# Mutating a nanobody against a STAS domain-containing protein

The target is a STAS domain-containing protein from Acidobacteriota: MPTNITQTINETDGHLILRVEGDMMLEDATLLEKLALEMRSHYGRTVTIDLADLDFMDSESAPILKRLEHEHGFTIEGMQIFLQSAIDSAERKRV

The starting nanobody, numbered sequentially along the chain, is: QVQLQESGGGLVQPGGSLRLSCAASGRTSNLGTMGWFRQAPGKGREFVASIIWIVDFTDYTDSVKGRFTISRDNAKNTMYLQMNNLKPEDTATYYCARSDNLGLLEPEEAYDHWGQGTQVTVSS

Modelled complex:
């Protein structure tokens, strides 16, 4: 499944959510980093990266996600849920 | 909702140039990924180029690389396609489209809003 990156803006507090679905390869993670940085800079808003619906991530993407969290200070939700989503797909679907 | 209107099509000789415009109106706060598609008579609609609006990232189908340039003017909510060194095989109706997906997507099914099209004819 190709990567799908969408945004949701909470107009009340300006919080942005970047939701990532599908399969993340290095090129997708690189794009995600650029999006998060530009959105934080352009909108002046807190950006959360939500990976709860991600199906797959290649090994080269992990350092980029760690850099986003630890060097750039983005909140990343669903990283631990990524492993649970793989287990759930074996038992039941998550859509 | 967003509405899309193409303009700038016409008749040119091989080797000539045209610039297409796609003006977005209505709900333009999130233009997502915008793209150009084309459809020649009797053919399916094919991907030409796309741009991820907020980051200005672009992609092109191989047959137009080096000849076509996609761009956007954020102040005018307008996307452009500069088409240089036009060939008869570029003859088609060109459509602009928009998607909520912020990735680079080629399938037309990924795009949820479409313009009505503008005709480009490259005379042999």
């Amino acid at each position: 499944m190709p990567t799908n990156i969408t945004q949701t803006i909470n107009e009340t507090d300006g919080h942005l959510i970047l939701r990532v679905e599908g399969d993340m390869m290095l090129e997708d993670a690189t794009l995600l980093e650029k999006l998060a940085l530009e959105m934080r800079s352009h909108y002046g808003r807190t950006v959360t990266i939500d990976l709860a619906d991600l199906d797959f991530m290649d090994s080269e993407s992990a350092p980029i996600l760690k850099r986003l969290e630890h060097e750039h200070g983005f909140t990343i939700e669903g990283m631990q849920i990524f492993l649970q989503s793989a287990i759930d797909s074996a038992e039941r679907k998550r859509v | 909702q967003v509405q899309l209107q193409e303009s700038g099509g016409g008749l040119v000789q091989p080797g000539g140039s045209l610039r297409l415009s796609c003006a977005a109106s209505g709900r333009t706060s999130n233009l997502g990924t915008m793209g150009w598609f084309r459809q020649a008579p009797g053919k399916g609609r094919e991907f030409v180029a796309s741009i991820i609006w907020i980051v200005d990232f672009t992609d092109y189908t191989d047959s137009v690389k080096g000849r076509f340039t996609i761009s956007r003017d954020n102040a005018k909510n307008t996307m452009y396609l500069q088409m240089n060194n036009l060939k008869p095989e570029d003859t088609a109706t060109y459509y602009c489209a928009r998607s909520d997906n912020l990735g680079l997507l080629e399938p037309e099914e990924a795009y949820d809003h479409w313009g009505q099209g503008t005709q480009v004819t490259v005379s042999s």

All structures and effects on binding described here are computed predictions, not measurements.

1. The first design is L31T, in the binder's CDR1, where the leucine has no steady contact with the target. It comes out behind the starting nanobody in the prediction and has no reliable pose. The contacts don't explain this, though the leucine may help shape its loop.

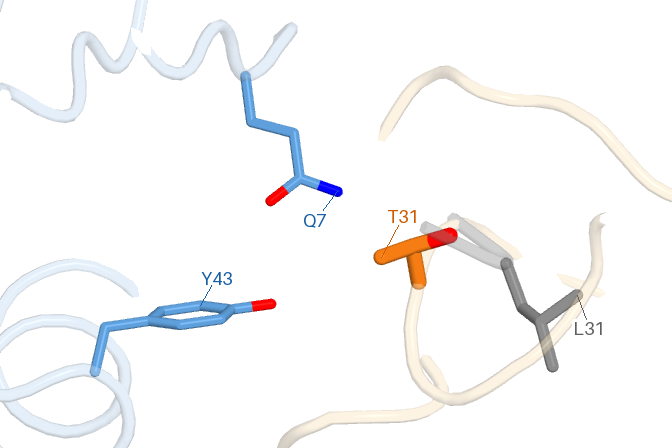
Binder mutation L31T near target Q7 and Y43, with the old side chain in gray, the new one in orange and target residues in blue. Throughout, dashed lines are the polar contacts of just the one model drawn; the text goes by what most predictions agree on, which may be fewer bonds.

2. L102P changes a CDR3 leucine that lies against target I5 and Q7 and forms a backbone-to-backbone hydrogen bond with I5. Predicted affinity falls, and the complex cannot be placed with confidence. Proline has no amide hydrogen and restricts the backbone, so it probably pairs poorly with this target strand.

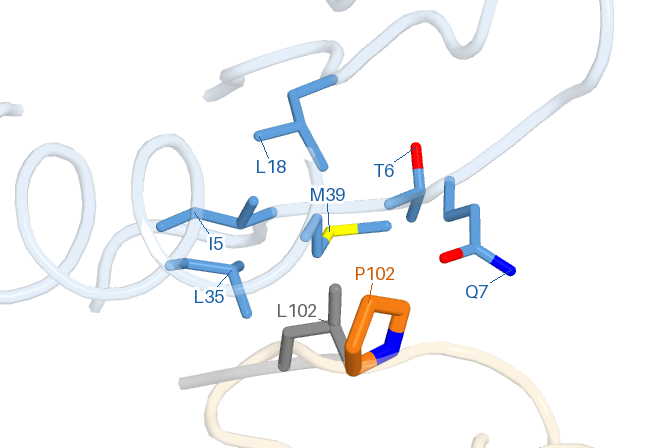
Binder mutation L102P with target I5, T6, Q7, L18, L35 and M39.

3. In CDR2, V55S replaces a valine resting on the target's helical residues K34, L35 and E38. The modelled interaction gets weaker, with no dependable pose. Serine is smaller and polar, and likely cannot cover the leucine and the carbon stems of the charged residues as valine does.

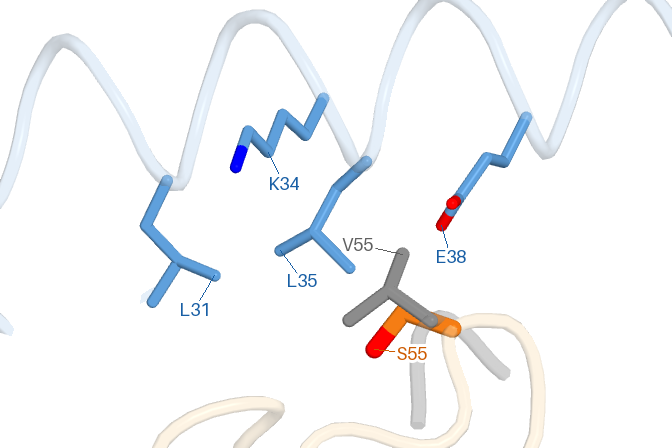
Binder mutation V55S with target L31, K34, L35 and E38.

4. L104Y alters a CDR3 leucine that makes no lasting target contact. This design is predicted to bind more tightly and becomes the parent. The tyrosine meets target L31, while binder I52 moves from that leucine to target L35 and binder F57 picks up target E38. The ring plausibly extends the nonpolar cover over the helix, though the neighbors' adjustments may also contribute.

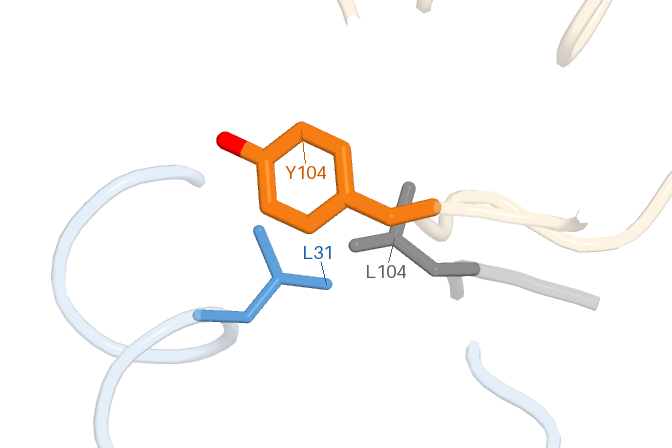
Binder mutation L104Y beside target L31.

5. Next is I52W, at the CDR2 isoleucine that now sits against target L35. Predicted affinity falls sharply, and no trustworthy pose emerges. Tryptophan is also hydrophobic, so the likely problem is fitting its broad, rigid ring into this space.

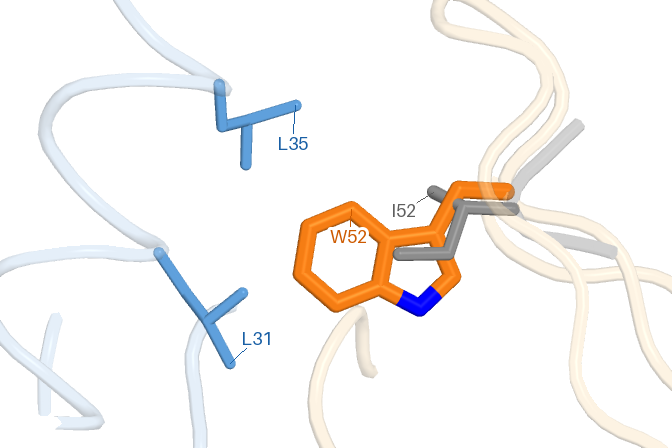
Binder mutation I52W with target L31 and L35.

6. L102T returns to the CDR3 leucine, which in this parent touches target I5, T6 and Q7 and keeps its backbone bond to I5. The design comes out far behind in the prediction, and its placement is uncertain. Threonine can still make backbone hydrogen bonds, so this result suggests that a longer, nonpolar side chain matters too.

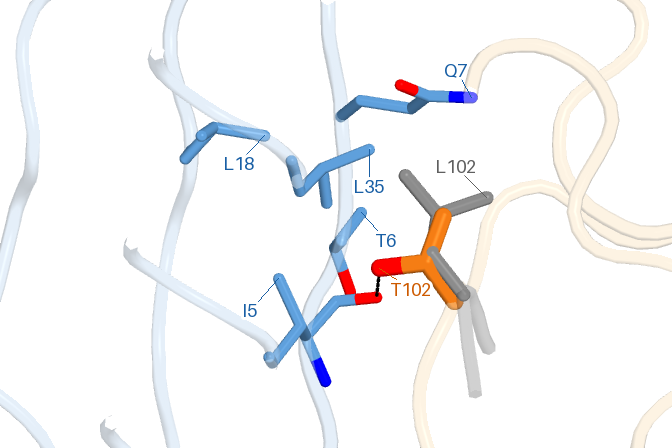
Binder mutation L102T with target I5, T6, Q7, L18 and L35.

7. N101Y swaps out a CDR3 asparagine that lies against target N4 and hydrogen bonds to both N4 and the backbone of I5. Predicted affinity is about the same, so the parent stays. The tyrosine rests on target T6, and binder L102 gains contact with target L35. The new packing may offset the lost hydrogen bonds.

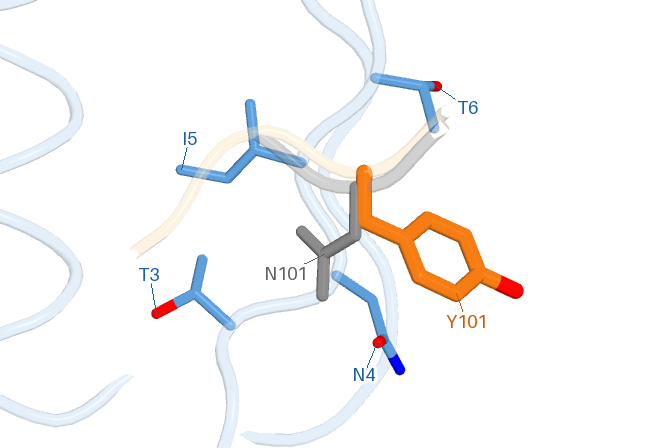
Binder mutation N101Y with target T3, N4, I5 and T6.

8. With I52F, a phenylalanine takes the place of the CDR2 isoleucine that contacts target L35. The modelled interaction gets much weaker and has no convincing pose. Both aromatic replacements fare badly, which points to a snug site suited to a compact aliphatic side chain.

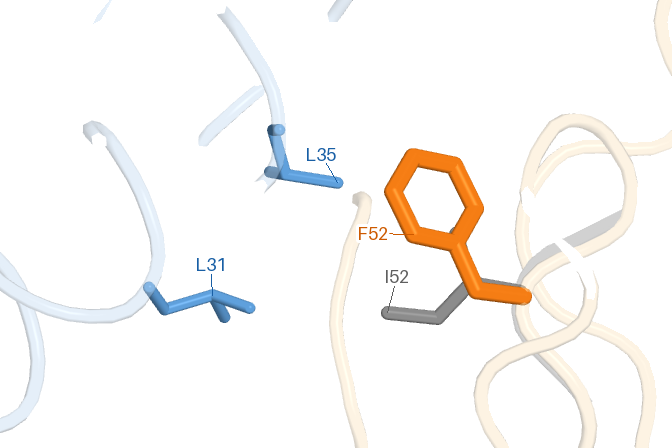
Binder mutation I52F laid onto the parent's pose, with target L31 and L35.

9. S29F changes a CDR1 serine with no consistent target contact. Predicted affinity rises, and this design is the new parent. The phenylalanine nestles against target I9, L16, Y43 and R45, and the pose shifts. Binder N30 adds a backbone hydrogen bond to target Q7 and contact with Y43, and binder I54 reaches target E38. Meanwhile, binder I52, F57 and N101 stop packing against target L35, E38 and N4, respectively. The likely benefit is that the ring buries a largely hydrophobic patch that serine left unused.

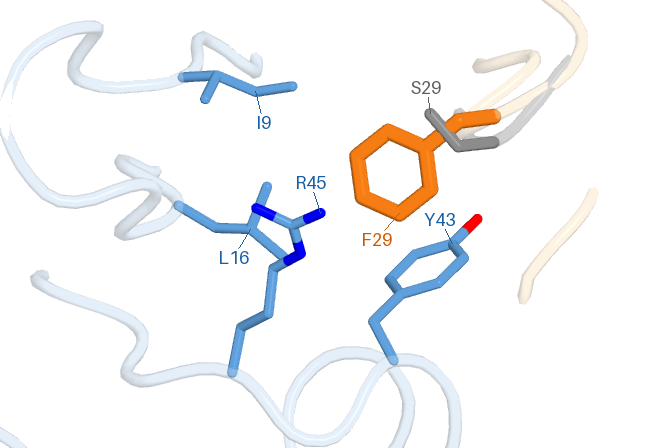
Binder mutation S29F, with the old binder laid onto the new pose, beside target I9, L16, Y43 and R45.

10. G32Y adds a large side chain at a CDR1 glycine that only grazes target Q7. This design is predicted to bind more weakly. The tyrosine finds no steady partner, and the pose moves. Binder L31 now engages target Q7 and L16, but binder F29 loses target L16 and Y43, and binder N30 loses its backbone bond to Q7. The added bulk seems to pull F29 partly off its patch.

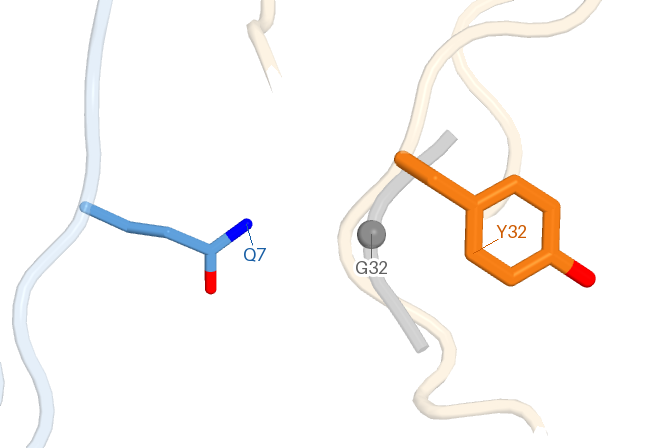
Binder mutation G32Y near target Q7.

11. L102M again changes the CDR3 leucine, which currently touches target Q7 and L35 and pairs with the I5 backbone. It comes out ahead in the prediction and takes over as the parent. Methionine keeps all of those contacts and adds target I5 and T6 to its packing. Binder N101 gains packing on target N4 and a hydrogen bond to the I5 backbone, and binder F29 reaches Q7. Binder N30 and D100 lose backbone bonds to Q7, and N30 leaves target Y43. A long, flexible, nonpolar chain probably suits the space between strand and helix, which neither proline nor threonine could span.

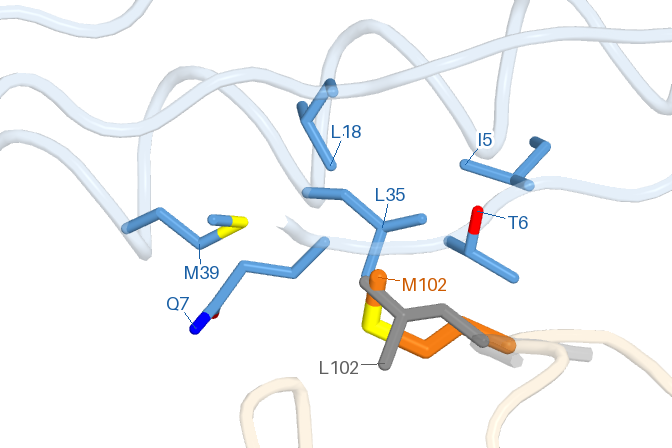
Binder mutation L102M with target I5, T6, Q7, L18, L35 and M39.

12. L31T is tried on this newer parent, where the binder's leucine still has no stable target contact. Predicted affinity falls. The threonine only brushes target Q7 and Y43, while hydrogen bonds disappear between binder F29's backbone and Y43 and between binder N30 and Q7. Together with the first design, this suggests that the leucine supports CDR1 and holds its neighbors in position.

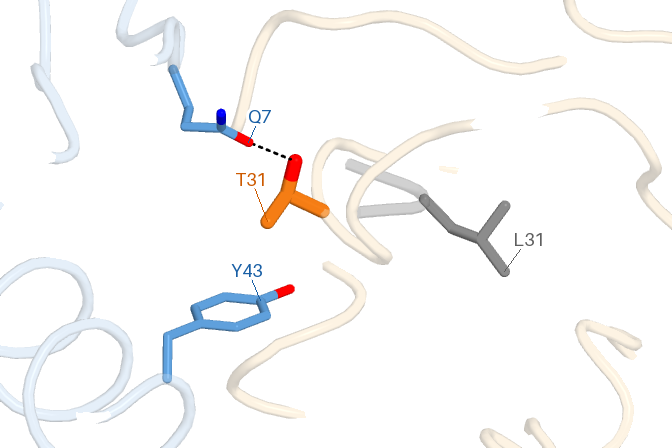
Binder mutation L31T with target Q7 and Y43.

13. A110D puts a negative charge at a CDR3 alanine that has no regular contact with the target. The modelled interaction is essentially unchanged, and the mutation is not kept. The aspartate finds no partner either, presumably because it lies outside the interface.

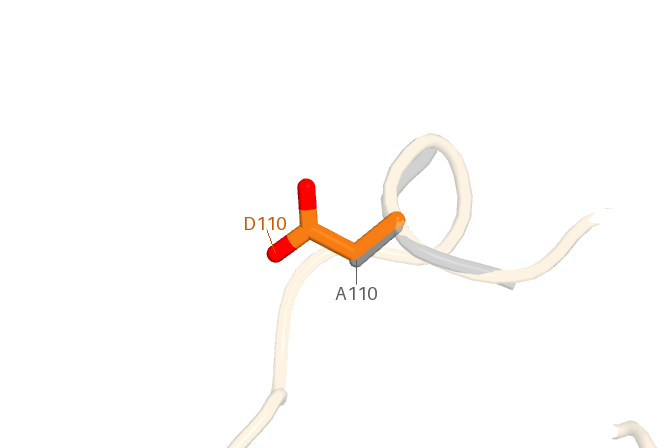
Binder mutation A110D, with no target residue close enough to be drawn.

14. V55A shortens the CDR2 valine that covers target K34, L35 and E38. The design comes out behind in the prediction. Alanine retains only E38, and binder N30's hydrogen bond switches to the backbone of target Q7. Since nonpolar alanine falls short just as serine did, valine's size appears to matter.

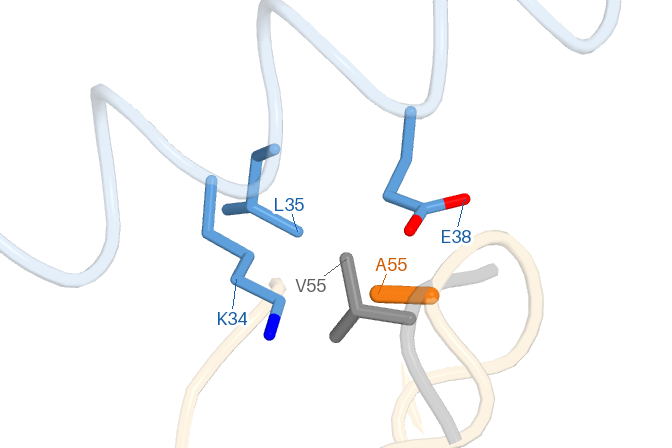
Binder mutation V55A with target K34, L35 and E38.

15. G103Y replaces a CDR3 glycine that lightly touches target L31. Predicted affinity holds roughly level, and the parent is retained. The tyrosine spreads over target T3, N4, I5 and L31 and hydrogen bonds to D28, while binder D100 gains packing and hydrogen bonds with target Q7. However, binder F29 and N30 stop packing against Q7, and binder I52 loses target L31. The gains and losses may simply cancel.

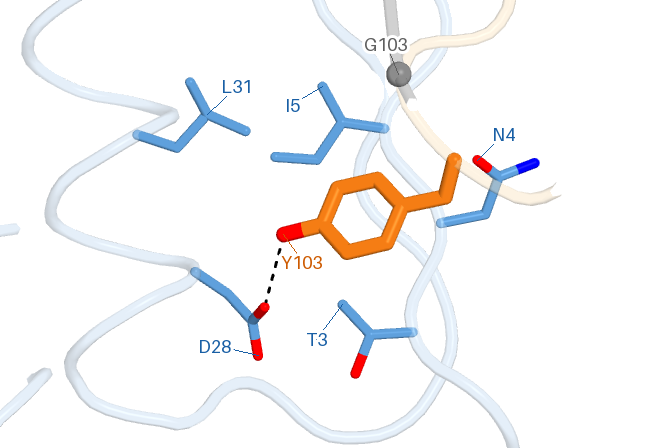
Binder mutation G103Y, with the old binder laid onto the new pose, beside target T3, N4, I5, D28 and L31.

16. F57E exchanges a CDR2 phenylalanine lying on target L31 and K34 for an acidic residue. The prediction puts it about even with the parent, so it is not carried forward. Glutamate stays against K34 and forms a salt bridge with it, but gives up target L31. Binder Y104 gains target E27, and binder F29 loses target I9. The charge pairing seems to make up for the lost hydrophobic contact and no more.

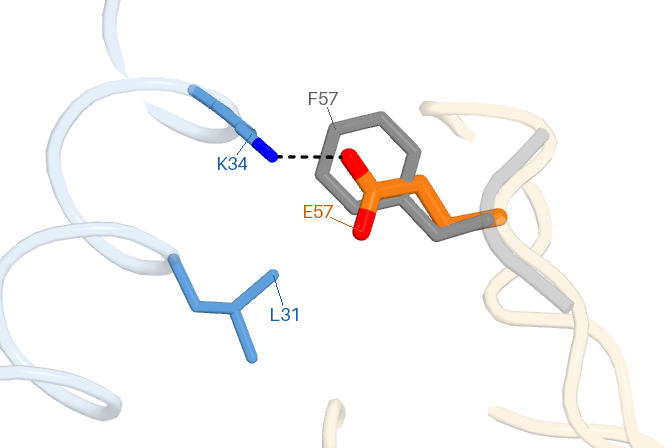
Binder mutation F57E with target L31 and K34.

17. N101G removes the side chain of the CDR3 asparagine, which contacts target N4 and hydrogen bonds to N4 and the I5 backbone. The design is predicted to bind far more weakly. Glycine merely skims target N4, I5 and T6. Tyrosine was tolerated here in an earlier parent, so the cause is probably the absence of any side chain to meet the strand, or a floppier loop, more than the hydrogen bonds alone.

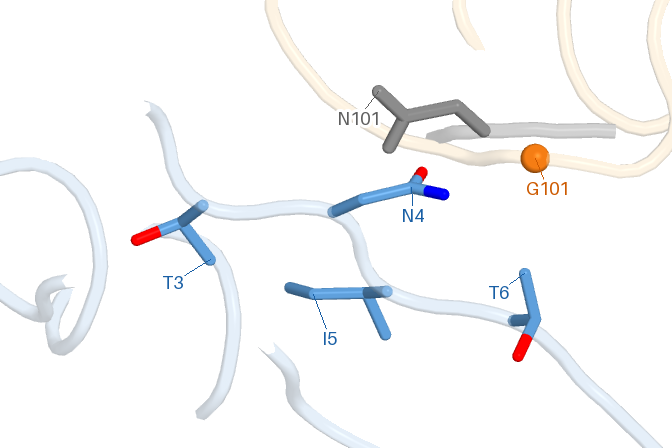
Binder mutation N101G with target T3, N4, I5 and T6.

The best design overall is number 11, which carries S29F, L102M and L104Y. It has a confidently modelled interface and is predicted to bind much more tightly than the starting nanobody.

Its sequence is: QVQLQESGGGLVQPGGSLRLSCAASGRTFNLGTMGWFRQAPGKGREFVASIIWIVDFTDYTDSVKGRFTISRDNAKNTMYLQMNNLKPEDTATYYCARSDNMGYLEPEEAYDHWGQGTQVTVSS

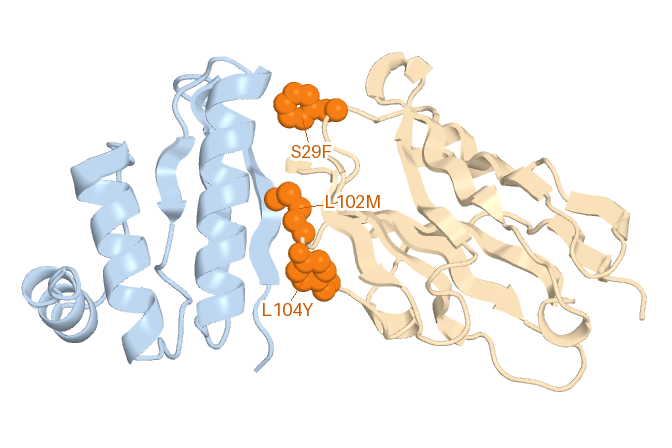
The final complex, with the target in pale blue, the binder in pale orange and the side chains that differ from the start as orange spheres.

On the target's N4 to Q7 strand, the predictions favor backbone pairing with I5 and a long, flexible, nonpolar side chain at binder position 102, with methionine the best tried. Binder 101 needs a side chain, and asparagine and tyrosine do about equally well. In CDR1, they favor an aromatic ring at binder 29 for the target's I9, L16 and Y43 patch, next to binder N30's hydrogen bond with target Q7.

On the target's helical face, the favored arrangement has compact aliphatic residues: binder I52 against target L31, and binder V55 over target K34, L35 and E38. Binder I54, never varied, covers target E38, M39, H42 and Y43. Binder 57 accepts either phenylalanine or a glutamate paired with target K34. Tyrosine is preferred to leucine at binder 104, although it is not among the final model's steady contacts.

The predictions argue against aromatics at binder 52, smaller residues at 55, proline or threonine at 102, and glycine at 101. They also favor keeping binder L31 and G32, which seem to set up CDR1 while hardly touching the target themselves.